**Interviewer:** How does a nanobody grip a surface made mostly of strands, where oily side chains lie among charged ones and polar groups need new partners once water is displaced? That is the problem posed by this PilZ domain-containing protein from Erythrobacteraceae.

The target sequence is: MQTRTTNRQGSDIVLNCRAPVQPAQAILCDISETGCRIELFDGHVDKGATIFFEIDERNEIAGQIVWVRGNEAGVKFMHKLGGAVRRALEL

The starting nanobody is: QVQLVESGGGLVQAGGSLRLSCAASGFTISTYMMWWYRQAPGKEREWVAAIDASGRYTWYADSVKGRFTISRDNAKNTVYLQMNSLKPEDTAVYYCNVNIPGEEDDSYDYWGQGTQVTVSA

Predicted complex (target, then binder):
């Protein structure tokens, strides 16, 4: 019955990203341990593509685009987000 | 029907090497990220490595960095895990994994049967 993971929050976290080499910015929304929905400011991503989000100077979150709808896309993270990263993203 | 079949596991002495293979059928791996996981007895399955569709980007768990190398051969529809400098702590069943996007918000994880790796002291 549950369609989403726990710990969802409607935050608007703006991160620099690249998909896979095209730099862009995205708003990360509906974030869980395993994925999120994003809104791209410009540009587009393809279903199945790899996307990278910059968390800080040397750390990234990587994921796969699992669906695309206009300027929105769903992302499955490479692995579950750790506690420190979740706190940094106010999750 | 989507199927992943791991092979190449076995018994090896500490310091040794093994190369695991994951043969895929029922889909073409060329457009999908692929993963390796492992599970030791009594422990939760843990992530080991990942490779993107192009083979250009790879990721590794800290415990295996510098020792394991993930690669892919899209022409053979196969993913590999080269395991060097093996330690007893690497003893586990190794699983190949793919996530295939479905409609809308759906996606599906597929797992192989696993291949046993045992590293003796």
């Amino acid at each position: 019955m549950q369609t989403r993971t726990t710990n969802r929050q409607g935050s608007d976290i703006v991160l620099n990203c690249r998909a896979p080499v095209q730099p862009a910015q995205a708003i990360l929304c509906d974030i869980s341990e395993t994925g999120c929905r994003i809104e791209l400011f410009d540009g587009h991503v393809d279903k199945g593509a790899t996307i990278f989000f910059e968390i800080d100077e040397r750390n990234e979150i990587a994921g796969q685009i699992v669906w695309v709808r206009g300027n929105e896309a769903g992302v499955k993270f490479m692995h579950k987000l750790g506690g420190a990263v979740r706190r940094a993203l106010e999750l | 029907q989507v199927q992943l079949v791991e092979s190449g596991g076995g018994l090896v002495q500490a310091g040794g090497s093994l190369r695991l293979s994951c043969a895929a059928s029922g889909f073409t791996i060329s457009t999908y990220m692929m993963w390796w996981y492992r599970q030791a007895p009594g422990k939760e399955r843990e992530w080991v490595a990942a490779i993107d569709a192009s083979g250009r980007y790879t990721w590794y768990a800290d415990s295996v960095k510098g020792r394991f190398t993930i690669s892919r051969d899209n022409a053979k529809n196969t993913v590999y895990l080269q395991m060097n400098s093996l330690k007893p702590e690497d003893t586990a069943v190794y699983y190949c994994n793919v996530n295939i996007p479905g409609e809308e918000d759906d996606s599906y994880d597929y797992w192989g049967q696993g291949t046993q790796v045992t590293v003796s002291a």

**Designer:** It has to match both shape and chemistry. Every structure here, and every gain, loss or lack of change, is computed rather than measured. Numbering runs sequentially along each chain, not by an antibody scheme. Each design is built on and compared with the best so far, the template.

**Interviewer:** In the binder's CDR3, E104 forms a salt bridge with target R69. What does E104Q do?

**Designer:** Predicted affinity is about the same, so the template stays. Glutamine loses the bridge and only grazes target W67, suggesting that this charge pair contributes little.

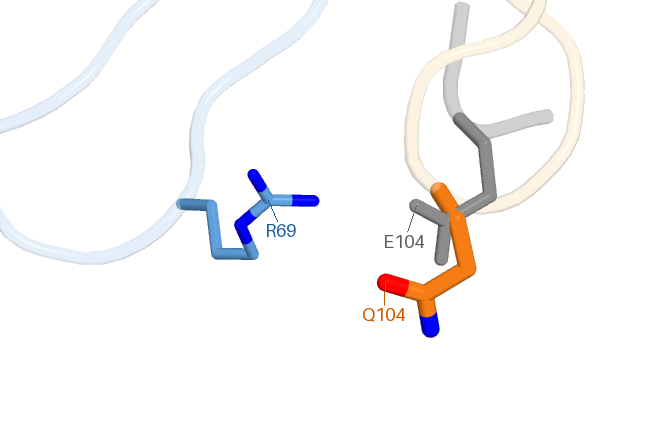
E104Q is shown near target R69, with the old side chain gray, the new one orange and target residues blue. Dashes in these pictures mark polar contacts in a single prediction; the description keeps to bonds found in a majority of the models.

**Interviewer:** CDR3's P101 rests against target K47 and V66. What about P101W?

**Designer:** The predicted effect is neutral, and proline stays. Tryptophan keeps both contacts and adds target G48. Binder T31 gains a backbone hydrogen bond to target Q64, and binder Y57 reaches target P20, yet these extra contacts bring no clear benefit.

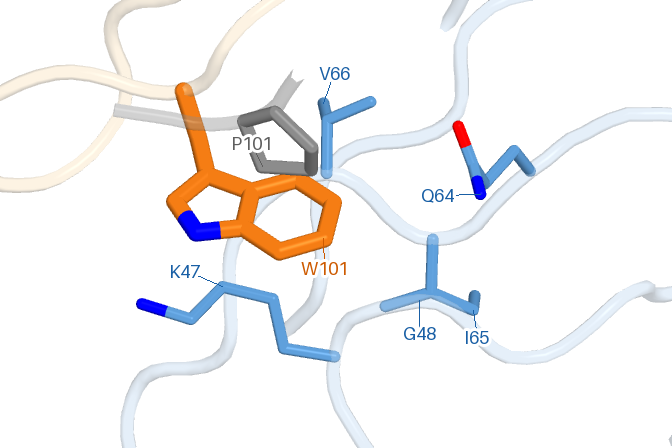
P101W is shown with target K47, G48, Q64, I65 and V66.

**Interviewer:** Y57 in CDR2 lies against target F52. How does Y57E fare?

**Designer:** Predicted affinity decreases sharply, and the mutation is dropped. No reliable binding arrangement emerges. A charged carboxylate is probably a poor substitute for an aromatic ring beside phenylalanine.

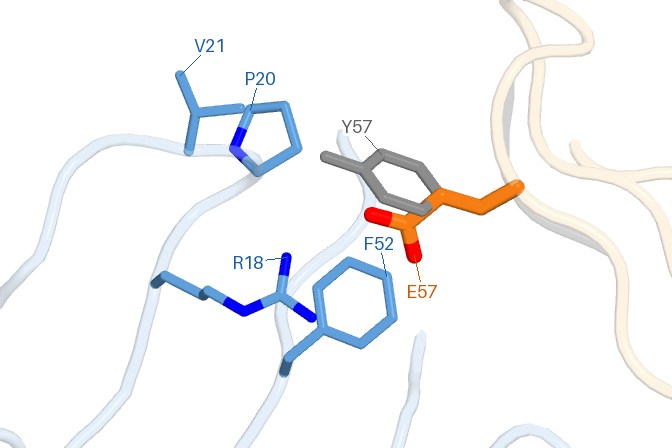
Y57E is laid onto the earlier design's pose, with target R18, P20, V21 and F52.

**Interviewer:** CDR3's G102 makes a backbone hydrogen bond to target K47. What happens with G102D?

**Designer:** Predicted binding hardly changes, so glycine remains. Aspartate has no lasting target contact, while binder Y57 picks up target P20. The hydrogen bond seems dispensable in this setting.

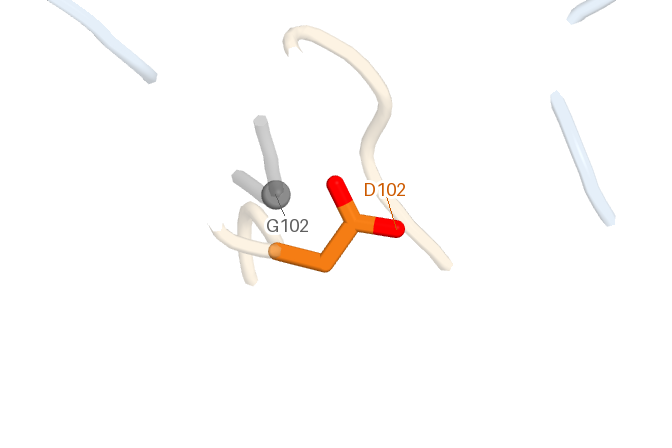
G102D is shown with the old binder laid onto the new pose and no target residue close enough to draw.

**Interviewer:** And E104D, shortening the binder side chain that pairs with target R69?

**Designer:** Predicted affinity holds level, and the template is unchanged. Aspartate only brushes target W67 and R69. As with glutamine, giving up the salt bridge appears to cost little.

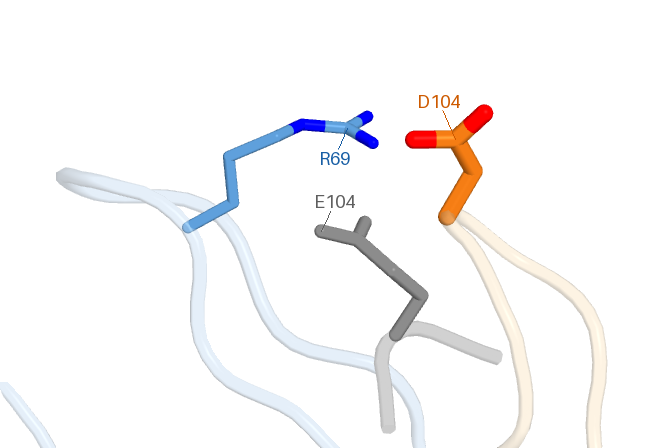
E104D is shown beside target R69.

**Interviewer:** I51 in CDR2 has no persistent contact with the target. What does I51L do?

**Designer:** It is predicted to boost binding and joins the template. Leucine makes no persistent contact either, so the contacts don't explain the gain. Its different branching might alter how CDR2 sits.

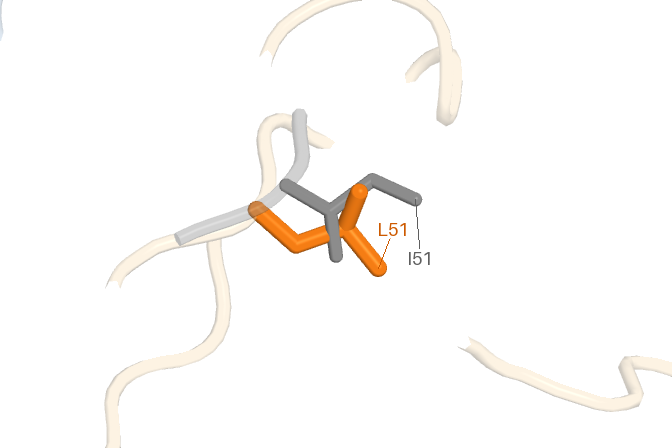
I51L is shown with no target residue close enough to draw.

**Interviewer:** CDR2's D52 touches and hydrogen-bonds to target T50, and CDR3's D109 forms a salt bridge with target K76. What about D52E with D109S?

**Designer:** Predicted affinity is far lower, and neither is kept. The model cannot place this binder with confidence. A longer acid might fit poorly at target T50, and serine cannot form a salt bridge, but the two effects aren't separated.

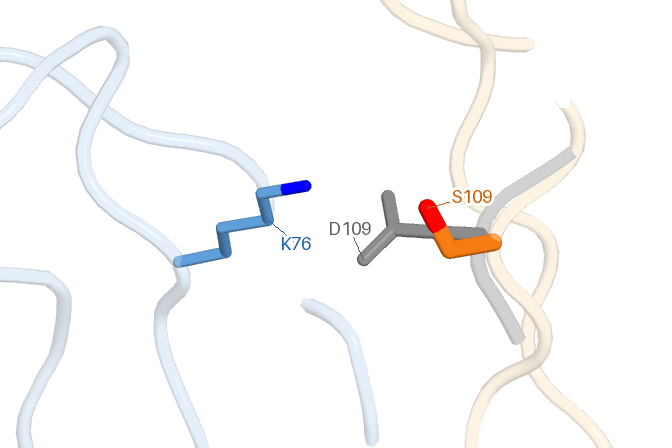
D109S is laid onto the earlier design's pose, beside target K76.

**Interviewer:** Back at the binder ring that meets target F52, how does Y57N do?

**Designer:** The predicted effect is strongly negative, so tyrosine stays. The bound arrangement is again uncertain. Asparagine is uncharged, which points to the missing ring as the problem it shares with glutamate.

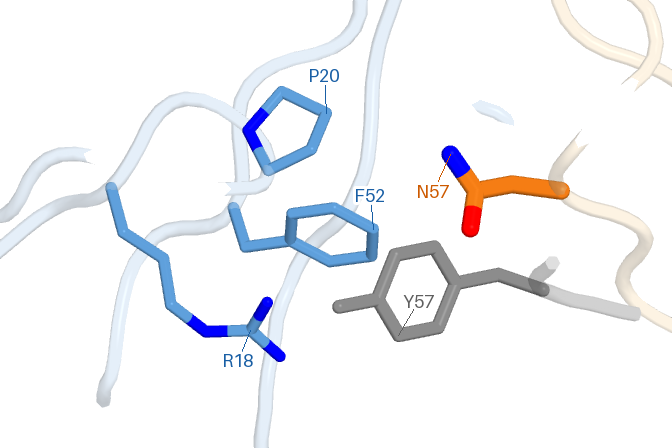
Y57N is shown with target R18, P20 and F52.

**Interviewer:** S107 in CDR3 sits against target V66. What follows from S107R?

**Designer:** It is predicted to diminish binding greatly and is discarded. There is no dependable complex to inspect, but a long, charged arginine may not fit where serine meets that valine.

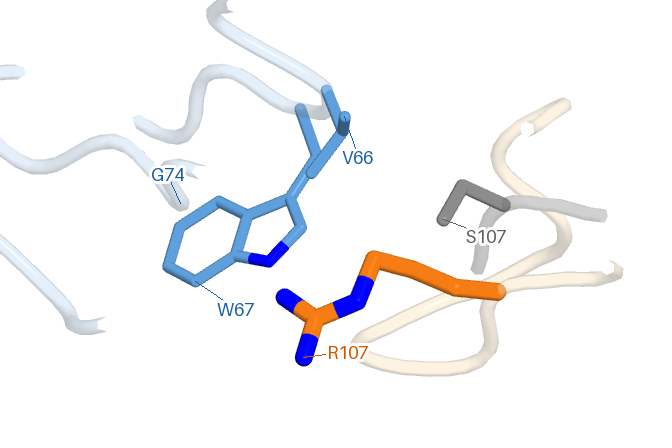
S107R is shown with target V66, W67 and G74.

**Interviewer:** CDR1's Y32 touches target G48 and Q64, while binder G102 has its backbone bond to target K47. What about Y32Q with G102Q?

**Designer:** Predicted affinity decreases, and the template stands. Binder Q32 hydrogen-bonds to target Q64, and binder Q102 preserves the backbone bond. Losing the tyrosine's broad contact is a plausible cause, though neither mutation appears alone.

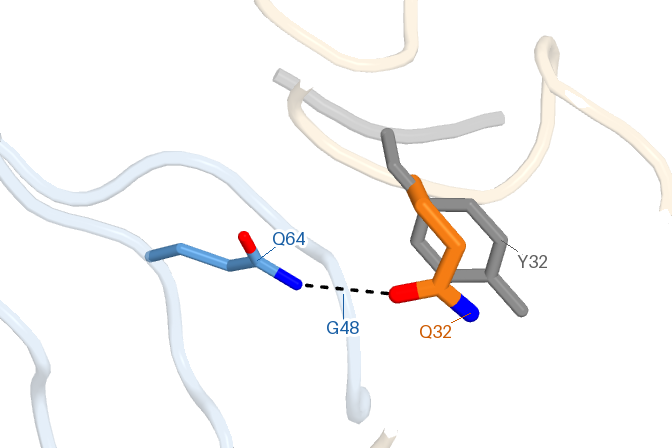
Y32Q is shown with target G48 and Q64.

**Interviewer:** What if the binder's partner for target F52 changes through Y57W?

**Designer:** Predicted affinity is essentially unchanged, and tyrosine is retained. Tryptophan contacts target F52 and P20, and binder W47 gains contact with target M78. Alongside glutamate and asparagine, this suggests that the position needs a large ring, with either aromatic serving.

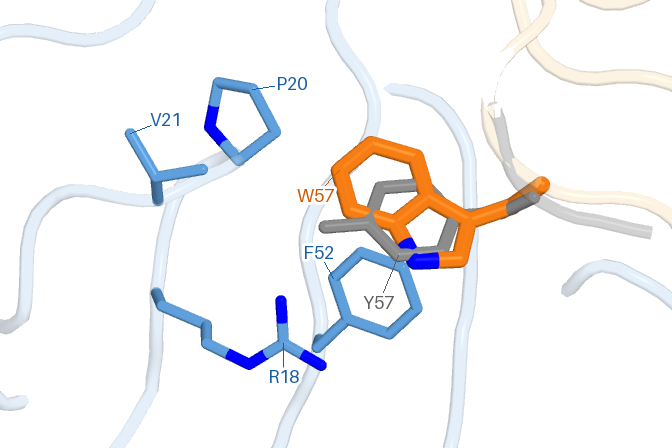
Y57W is shown with target R18, P20, V21 and F52.

**Interviewer:** CDR1's M33 touches target Q64 and M78, with a backbone hydrogen bond to that glutamine. CDR3's D105 touches target W67 and forms a salt bridge with target R69. What do M33S and D105Y do together?

**Designer:** Predicted affinity increases greatly, and both enter the template. Serine keeps methionine's contacts and adds a side-chain hydrogen bond to target Q64. Tyrosine lies against target W67 and R69 and hydrogen-bonds to target R69 and E72. Binder W47, A50 and W59 also gain contacts with target K80, M78 and H79, respectively. The smaller serine may let the surfaces settle closer while the ring covers more target, but the credit can't be divided.

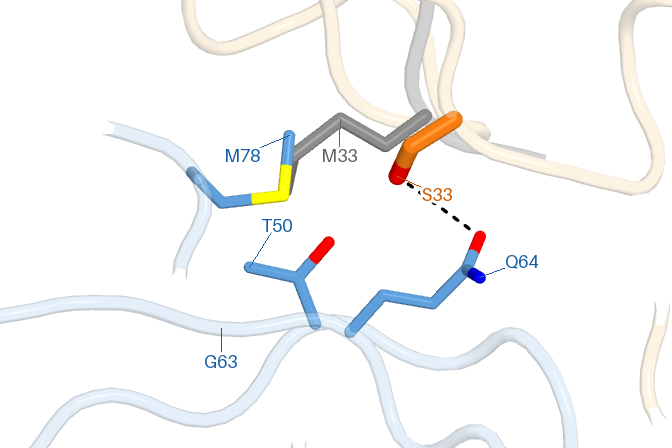
M33S is shown with target T50, G63, Q64 and M78.

**Interviewer:** Binder P101 still meets target K47 and V66. How does P101I compare?

**Designer:** Predicted affinity is lower, so proline remains. Isoleucine keeps both contacts, but binder G102 loses its backbone bond to target K47. That loss is tolerated in G102D, so it may not be the whole explanation. Since tryptophan is tolerated here on an earlier template, isoleucine's branching next to the backbone may disturb the loop.

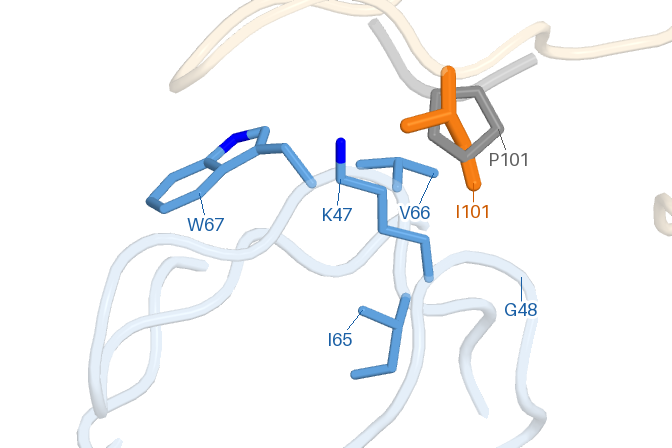
P101I is shown with target K47, G48, I65, V66 and W67.

**Interviewer:** Binder S33 hydrogen-bonds to target Q64 and touches both it and target M78. What does S33N do?

**Designer:** The predicted effect is negative, and serine stays. Asparagine retains those contacts and adds a hydrogen bond to target T50, while binder D52 loses its own. The larger side chain may be displacing a better-placed partner.

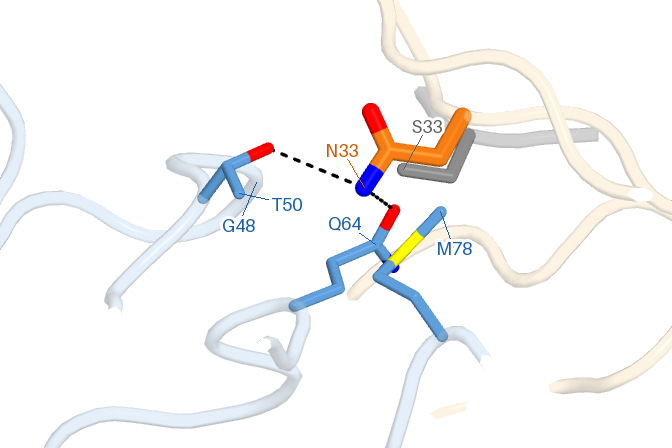
S33N is shown with target G48, T50, Q64 and M78.

**Interviewer:** CDR2's A50 touches target M78, and binder G102 bonds through its backbone to target K47. What about A50V with G102D?

**Designer:** The pair is predicted to diminish binding severely and is left behind. No trustworthy placement results. G102D alone is neutral on the starting template, so suspicion falls on valine crowding target M78, although the changed background leaves doubt.

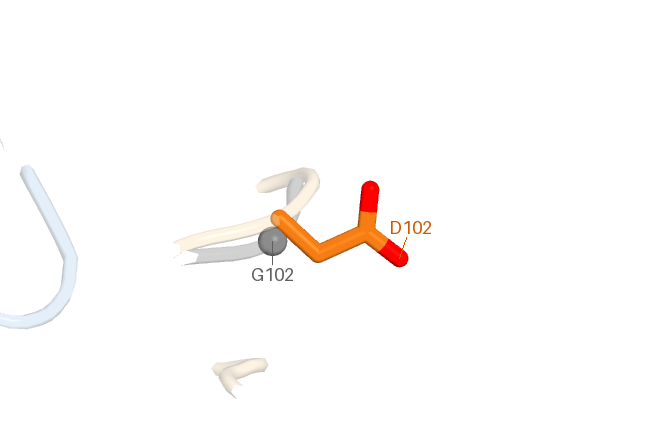
G102D is shown with no target residue near enough to draw.

**Interviewer:** CDR3's N99 makes a backbone hydrogen bond to target Q64 and lies against target V66 and K76. What happens with N99V?

**Designer:** Predicted affinity is higher, and the mutation is kept. Valine preserves those contacts and probably better suits the target's valine and the hydrocarbon stem of its lysine. In the binder's framework, Y37 gains a hydrogen bond to target K76 and W47 gains contact with target M78. Binder D109 loses its salt bridge to target K76.

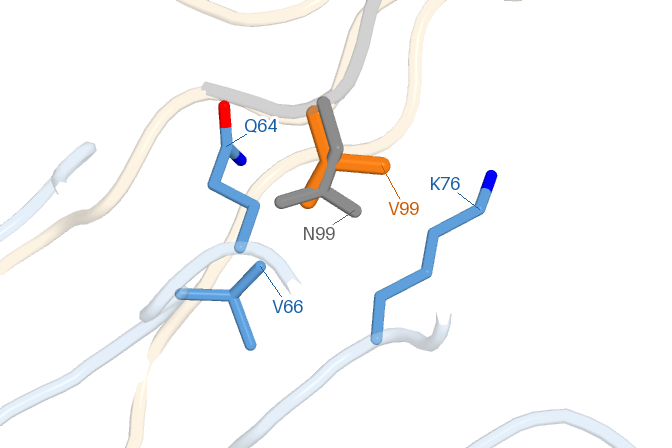
N99V is shown with target Q64, V66 and K76.

**Interviewer:** Which design is best overall?

**Designer:** The one carrying M33S, I51L, N99V and D105Y. Its predicted affinity is far higher than the starting nanobody's, and its interface is modelled with confidence.

Its sequence is: QVQLVESGGGLVQAGGSLRLSCAASGFTISTYSMWWYRQAPGKEREWVAALDASGRYTWYADSVKGRFTISRDNAKNTVYLQMNSLKPEDTAVYYCNVVIPGEEYDSYDYWGQGTQVTVSA

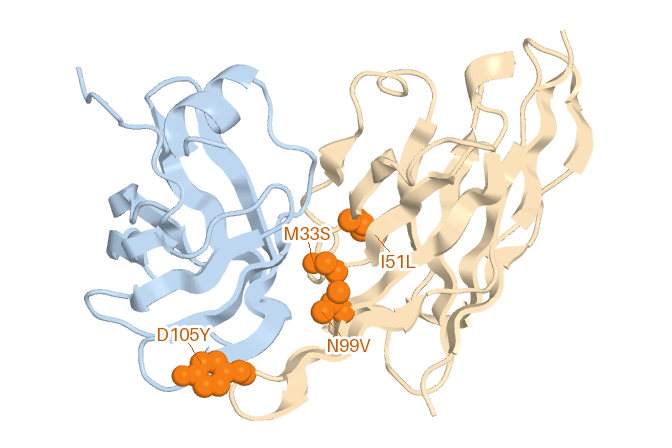
The final complex shows the target in pale blue and the binder in pale orange, with side chains that differ from the start as orange spheres.

**Interviewer:** What does this target want from a binder?

**Designer:** The predictions favor aromatic cover around small, closely fitting residues. Binder W35, W47 and W59 surround target M78, though their importance is untested by mutation. Target F52 appears to want tyrosine or tryptophan at binder position 57. Binder S33 and V99 hold target Q64 through backbone hydrogen bonds, with the valine offering nonpolar surface to target V66 and K76. Binder Y105, favored together with S33, spans target W67, R69 and E72, and leucine is preferred at binder position 51.

The predictions argue against trading binder Y57 for a smaller polar residue, and against S107R, P101I and S33N. Paired mutations suggest, less firmly, keeping binder Y32 aromatic, A50 small and D52 short. Salt bridges look more negotiable: binder E104 can give up its bridge with little predicted effect, and those from binder D105 and D109 disappear in designs whose predicted affinity increases.